# Designing a minibinder against a Roadblock/LAMTOR2 domain

The surface covered by the binder is a helical face and its neighbouring loops on a Roadblock/LAMTOR2 domain-containing protein from Pseudonocardiaceae. Alanines and larger hydrophobic side chains lie there among charged residues. All structures and effects on binding described here came from computer prediction, not from experiments.

Target sequence: MLDYDALSTELRKLRDNVAGVTDTIIAAVDGIPIIADSAETIDPAKISALAAADLGIARQAAEVIGLGTLNQTVVFSSRGYMAVYAIGRMALMVVLGDKGLNVGRLLHESRPVIERISSILTS

Starting binder, 67 residues: SREEEMIRRLRRLAEIFKDPDDLDLLYIALMAAVDNYAYVNPDPEEARRLYAEARRIYREARRAYRR

Here is the predicted structure of the unmutated complex.
């Protein structure tokens, strides 16, 4: 049984601790969402599927090039950001941000969050 | 079986992306799901069957909008 309350708490903490985060999603690597802390105007299911495709390609690129195990990939766009984090082999986290997102702060704050989410998903 | 469960998840993706404007996105989602599954669960024969099933699901969705 997944602890959805614990997962939701971790997503809210990340949003509260990193200015510019607008939406967060945890999904399985096949792109099916598990839980989202997101605006009603976005579609977490479509975003999860796109993020899974993005992560899969980035993971293959890292292995082919010899960069080791993929941790994350980030889409930098004119109106915002989409960061996708590997959570073990089986899951991922998507973080959407507006132009004000502090990407360095996100990198720092996301590490302990990813570890806690991984623990929750495997318990 | 795990393969049967994965087929159910591929069909769930087709329900998520049933809008006709999303057919290209559905194809991307189905292929990525099988790719990532095969990465975690290496089995060439299983992967071949899942890719075939993903293509079948896509064709079914495409036909539904042409009717």

In the starting model, the binder's first helix lay against target D30, I32 and A45, and the following loop met target K46 and A49. Its second helix ran from target K46 past L50, A53 and V29 to R59, R89 and M90. Each variant was compared with the baseline, the best design up to that point. Residues belong to the binder unless labelled as the target's.

1. With I28->P and Y39->R, both in helix 2, predicted affinity was lower. I28 had only grazed target A53, and proline made no lasting contact. Y39 had rested on target R59 and hydrogen-bonded to target E63 and R89. Arginine formed a salt bridge with E63 but brought a positive charge close to R59. Proline, which lacks a backbone NH, may also have disturbed the helix.

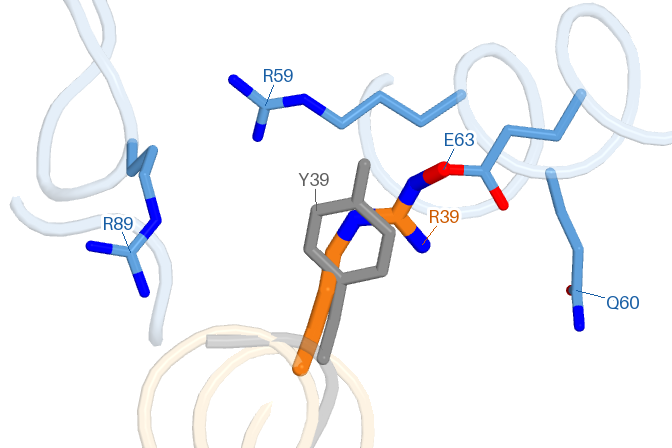
Y39->R near target R59, E63 and R89, with the old side chain gray, the new one orange and target residues blue. The close-ups each come from a single predicted structure, whose polar contacts are dashed; the text counts only contacts that most of the models share.

2. The combination of L13->F in helix 1, F17->D in the following loop and L25->D in helix 2 was predicted to diminish binding greatly. L13 had touched target I32, F17 target K46 and A49, and L25 target K46 and L50. The variant could not be placed reliably on the target. Although aspartate might pair with a lysine, losing these hydrophobic side chains plausibly cost more.

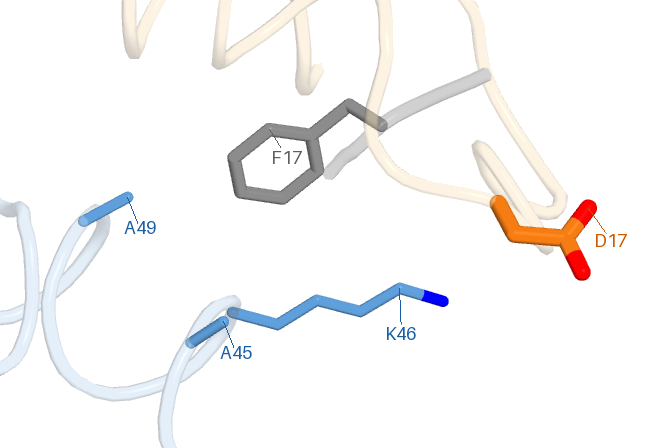
F17->D near target A45, K46 and A49, with the variant laid onto the baseline pose.

3. R12->L in helix 1, with I28->D and N36->H in helix 2, had a strongly negative predicted effect. R12 had lain against target I32, I28 had brushed target A53, and N36 had hydrogen-bonded to the backbone of target V29 and A52. No dependable binding arrangement emerged. A histidine ring may not reproduce the bonding geometry of asparagine's small amide, though any of the edits could have contributed.

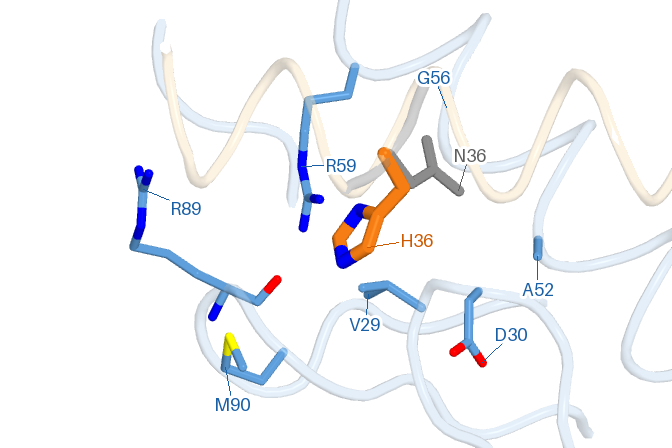
N36->H near target V29 and A52, with the variant laid onto the baseline pose.

4. Predicted affinity was much lower for R12->Y with A33->M in helix 2. Tyrosine kept the contact with target I32, while methionine extended beyond alanine's partner, target D30, to reach I32 too. I16 gained target K46, but L13 lost I32. The longer side chain at 33 may have crowded an already occupied patch.

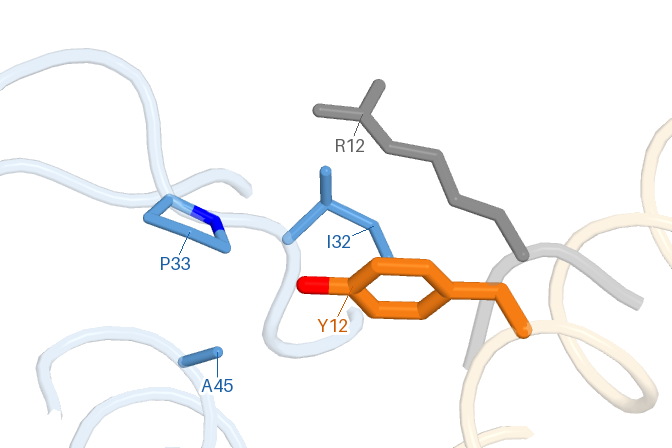
R12->Y near target I32, P33 and A45.

5. Pairing R9->G in helix 1 with A33->L was predicted to be very harmful. Both original residues had met target D30, with R9 forming a salt bridge to it and also leaning on target I32. The model of the complex became unreliable. Glycine removed the charge pairing and leucine added bulk beside the same aspartate, so either could have been responsible.

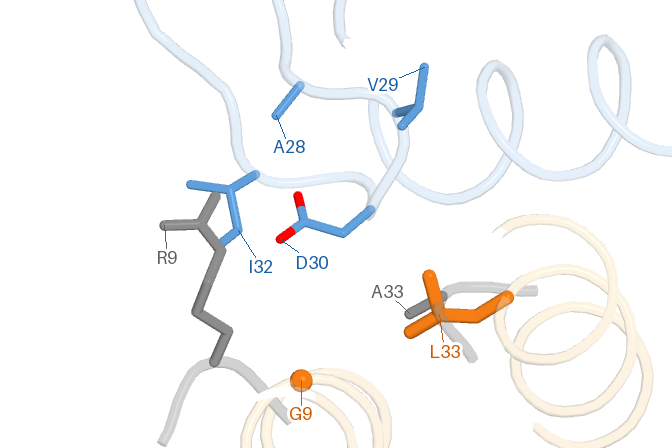
R9->G and A33->L near target V29, D30 and I32.

6. R12->H, F17->L and the helix 2 edit A29->L were together predicted to diminish binding. Histidine stayed against target I32, and L17 added target A45 to phenylalanine's partners. L29 pressed against target A49 and L50, where alanine had only skimmed A49. Loop residue D19 also gained a salt bridge with target K46. These added contacts did not explain the decline.

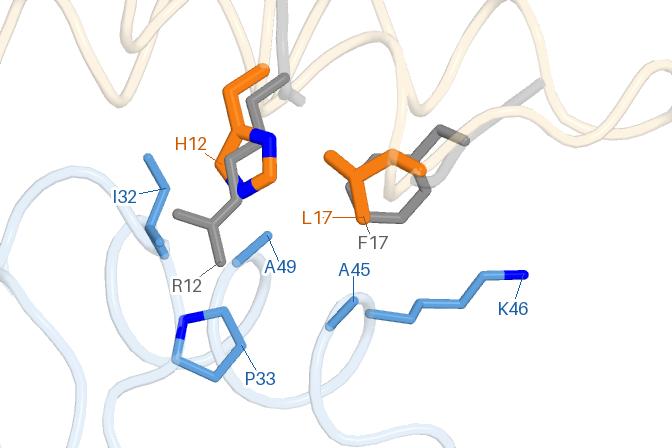
F17->L and R12->H near target I32, A45, K46 and A49.

7. For R12->L with N41->Y, in the loop after helix 2, predicted affinity was higher. Leucine touched target I32 more lightly than arginine had. Tyrosine just reached target R89 and M90, where asparagine had made no stable contact, and I16 gained target K46. Extra nonpolar surface at the edges may have helped, but neither edit was tested alone. This variant became the baseline.

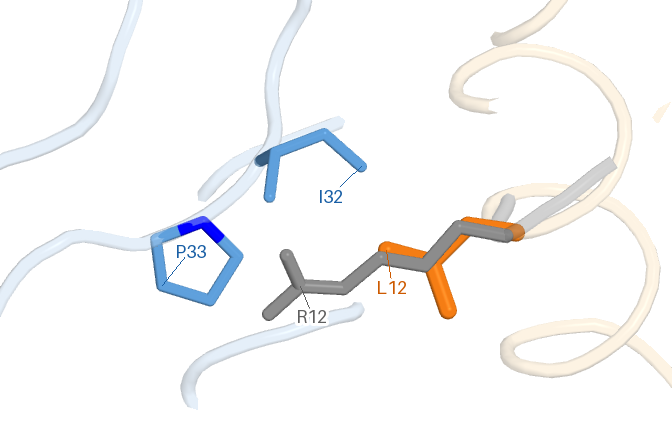
R12->L near target I32 and P33.

8. The predicted effect of D21->E and A32->G, both in helix 2, was strongly negative. Neither acidic residue at 21 engaged the target consistently. A32 had sat against target A53, which glycine hardly touched. Losing a methyl group can loosen packing and make a helix more flexible, but this small contact change did not account for so large a decline.

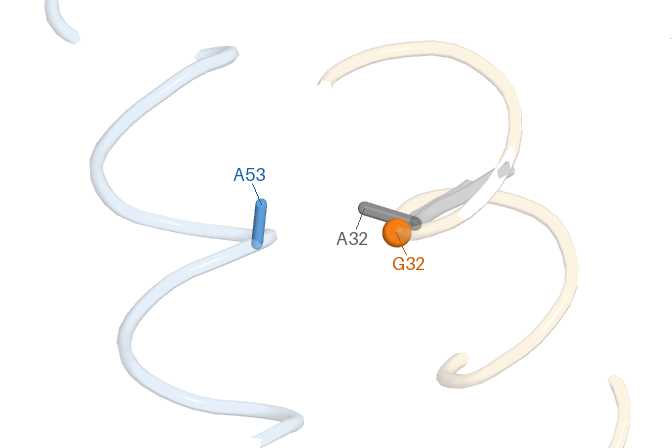
A32->G near target A53.

9. I16->E in helix 1 together with A33->H was predicted to diminish binding sharply. I16 had covered target A45 and K46, and A33 had fitted against target D30. No trustworthy pose was found. Glutamate put a charge in place of hydrophobic packing, while histidine, like methionine and leucine before it, may have been too large for position 33.

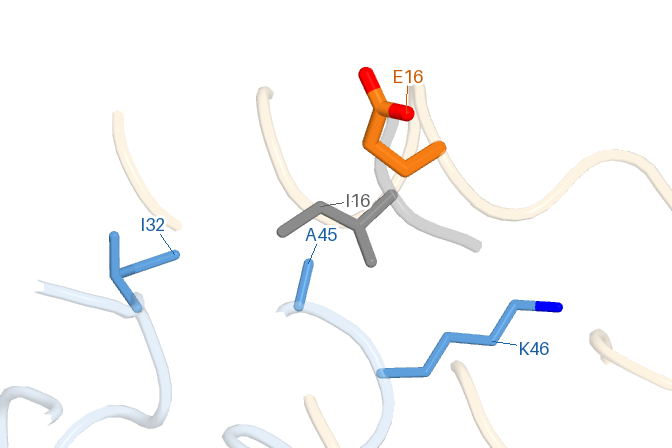
I16->E near target I32, A45 and K46, with the variant laid onto the baseline pose.

10. M6->I in helix 1, D19->E in the following loop and A32->G were jointly predicted to boost binding. Isoleucine gave up methionine's contact with target D30, position 19 stayed unengaged, and glycine again only brushed target A53. Elsewhere, L25 settled against target L50, and Y37 in helix 2 met target V29 and hydrogen-bonded to D30. A shift in the binder's seating may have produced the gain. Given variant 8, glycine's effect appeared to depend on the accompanying edits. All three were carried into the new baseline.

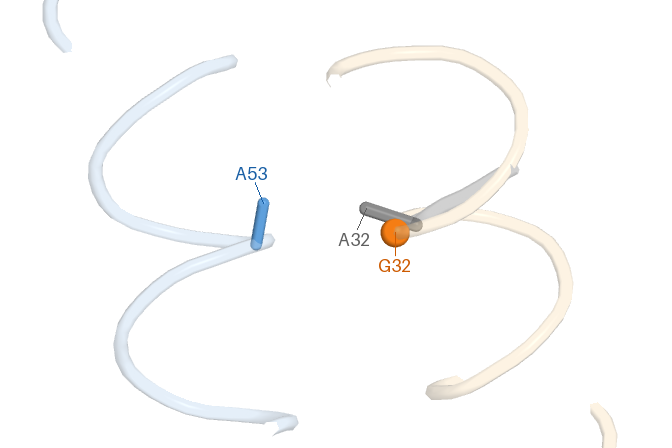
A32->G beside target A53.

11. Predicted affinity was far lower after R9->F, L13->I and I16->V, all in helix 1. These positions had held target D30, I32, A45 and K46, and the variant had no well-defined placement. Phenylalanine could not replace the R9 salt bridge. Isoleucine and valine preserved hydrophobicity but altered shape or reach, which may also have mattered.

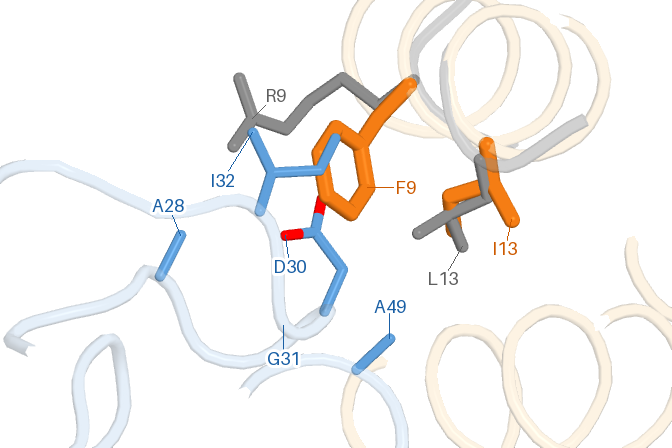
R9->F and L13->I near target D30, I32 and A49, with the variant laid onto the baseline pose.

12. Y39->R with A64->E in helix 3 was predicted to be harmless, though no improvement. Position 64 had no lasting target contact before or after. Arginine gave up tyrosine's backbone hydrogen bond with target R89 and formed a salt bridge with target E63, while lying against the like-charged target R59. V40 lost target V29. The gains and losses may have roughly cancelled, and the baseline was kept.

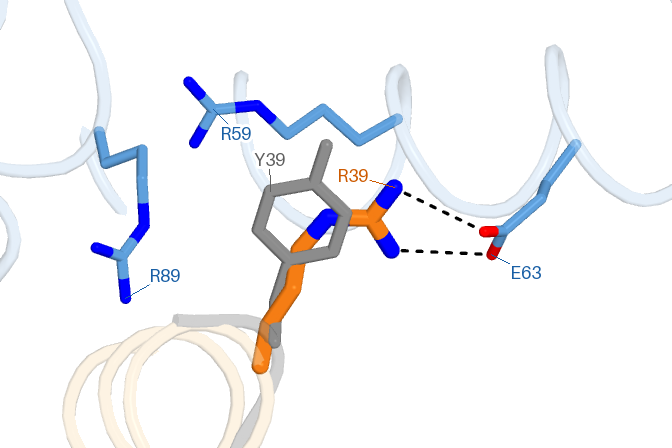
Y39->R near target R59, E63 and R89.

13. Combining Y39->R with E53->A in helix 3 left predicted affinity about the same. Neither residue at 53 engaged the target. Arginine again paired with target E63 beside R59, and V40 again lost target V29. The repeated result suggested that proline had caused the decline in variant 1, although that baseline had been different. Neither edit was retained.

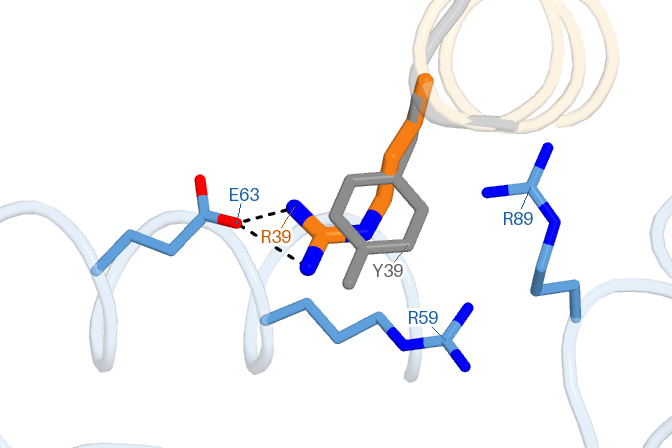
Y39->R beside target R59, E63 and R89.

14. L13->N, with A29->S and Y37->H in helix 2, was predicted to be highly harmful. Asparagine traded packing on target I32 for a hydrogen bond to the backbone of target D30. Serine, like alanine, only grazed target A49. Histidine lost tyrosine's hold on target V29 and D30. R9 packed against D30, but L12 lost I32 and V40 lost V29. The new polar bond apparently could not repay the lost hydrophobic cover.

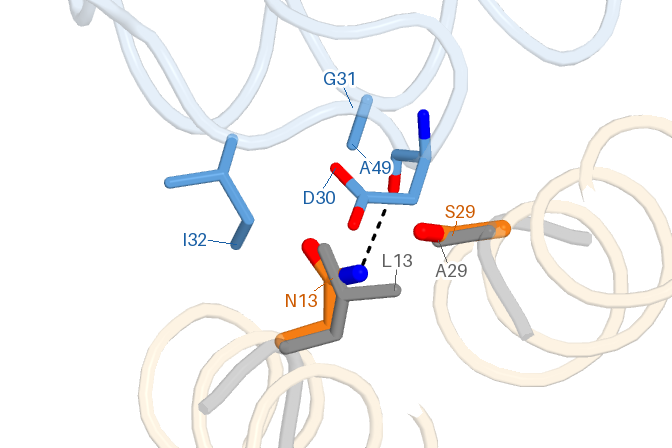
L13->N and A29->S near target D30, I32 and A49.

15. R9->Q, together with L25->F and D35->Q in helix 2, gave much lower predicted affinity. R9 had paired with target D30 and L25 had rested on target L50, whereas D35 had no regular partner. The variant's position on the target was uncertain. Neutral glutamine could not form the salt bridge, and phenylalanine may have been too bulky beside L50.

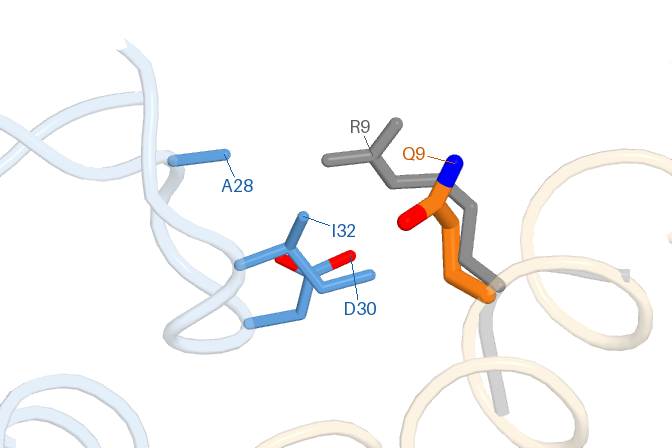
R9->Q near target A28, D30 and I32, with the variant laid onto the baseline pose.

16. At opposite ends of helix 2, D22->K and V40->I had a large negative predicted effect. D22 had formed a salt bridge with target K46, and V40 had nestled among target V29, R89 and M90. No convincing complex was obtained. The charge reversal probably turned attraction into repulsion, though isoleucine's extra carbon may also have fitted poorly.

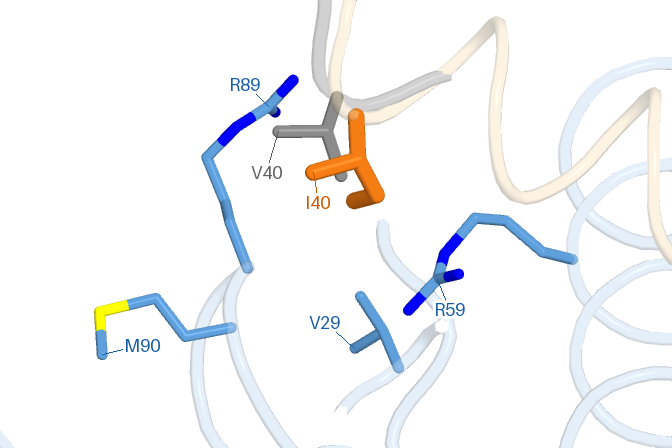
V40->I near target V29, R89 and M90.

17. Predicted affinity was lower with I16->M, F17->Y and Y39->K. Methionine kept target A45 but exchanged target K46 for I32 and P33. Tyrosine kept K46 and hydrogen-bonded to the backbone of A45, but lost target A49. Lysine left target R59 and R89 for a hydrogen bond to target Q60 and a salt bridge with target E63. L25 gained K46, while Y37 and V40 both lost target V29. The lost packing may have outweighed the new polar bonds.

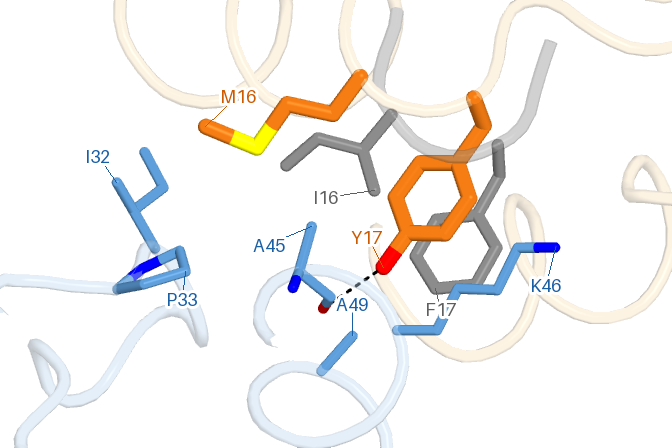
I16->M and F17->Y near target I32, P33, A45, K46 and A49.

18. R9->H with Y41->I was predicted to diminish binding severely. R9 had engaged target D30 and I32, whereas Y41 had only skimmed target M90. The binder could not be positioned with confidence. Histidine is shorter than arginine and mostly neutral, so loss of the salt bridge was the likelier cause.

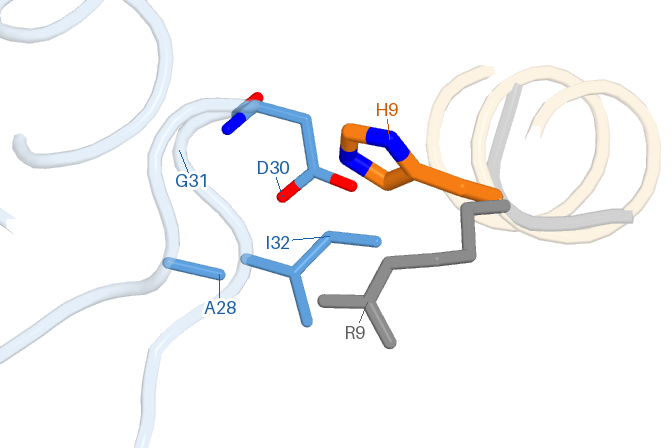
R9->H near target D30 and I32, with the variant laid onto the baseline pose.

The best design was variant 10, carrying M6->I, R12->L, D19->E, A32->G and N41->Y. Its predicted affinity was much higher than the starting binder's, and its interface was modelled with confidence.

Final sequence: SREEEIIRRLRLLAEIFKEPDDLDLLYIALMGAVDNYAYVYPDPEEARRLYAEARRIYREARRAYRR

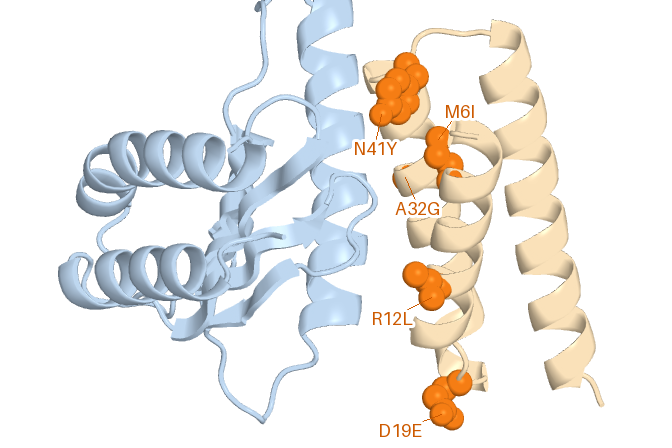
The final complex, with the target pale blue, the binder pale orange and side chains that differ from the start as orange spheres.

The predictions favored a binder that combined close hydrophobic packing with complementary charges: R9 opposite target D30, and D22 opposite target K46. Leucines at 12 and 13 covered target I32, I16 and F17 covered target A45, K46 and A49, and L25 met target L50. Further along helix 2, a small alanine at 33 fitted beside target D30, and the N36 amide bonded to the target backbone. Y37 bridged target V29 and D30, while V40 sat among target V29, R89 and M90. Position 39 accepted tyrosine or arginine beside target R59.

Because edits always came in groups, the cautions rest on recurring patterns and chemical inference. The predictions favored keeping R9, L13 and L25 and leaving position 33 small, since every variant that altered any of them fared far worse. They also argued against a positive charge at 22, proline within helix 2, and exchanging hydrophobic packing at 13, 16 or 17 for polar contacts.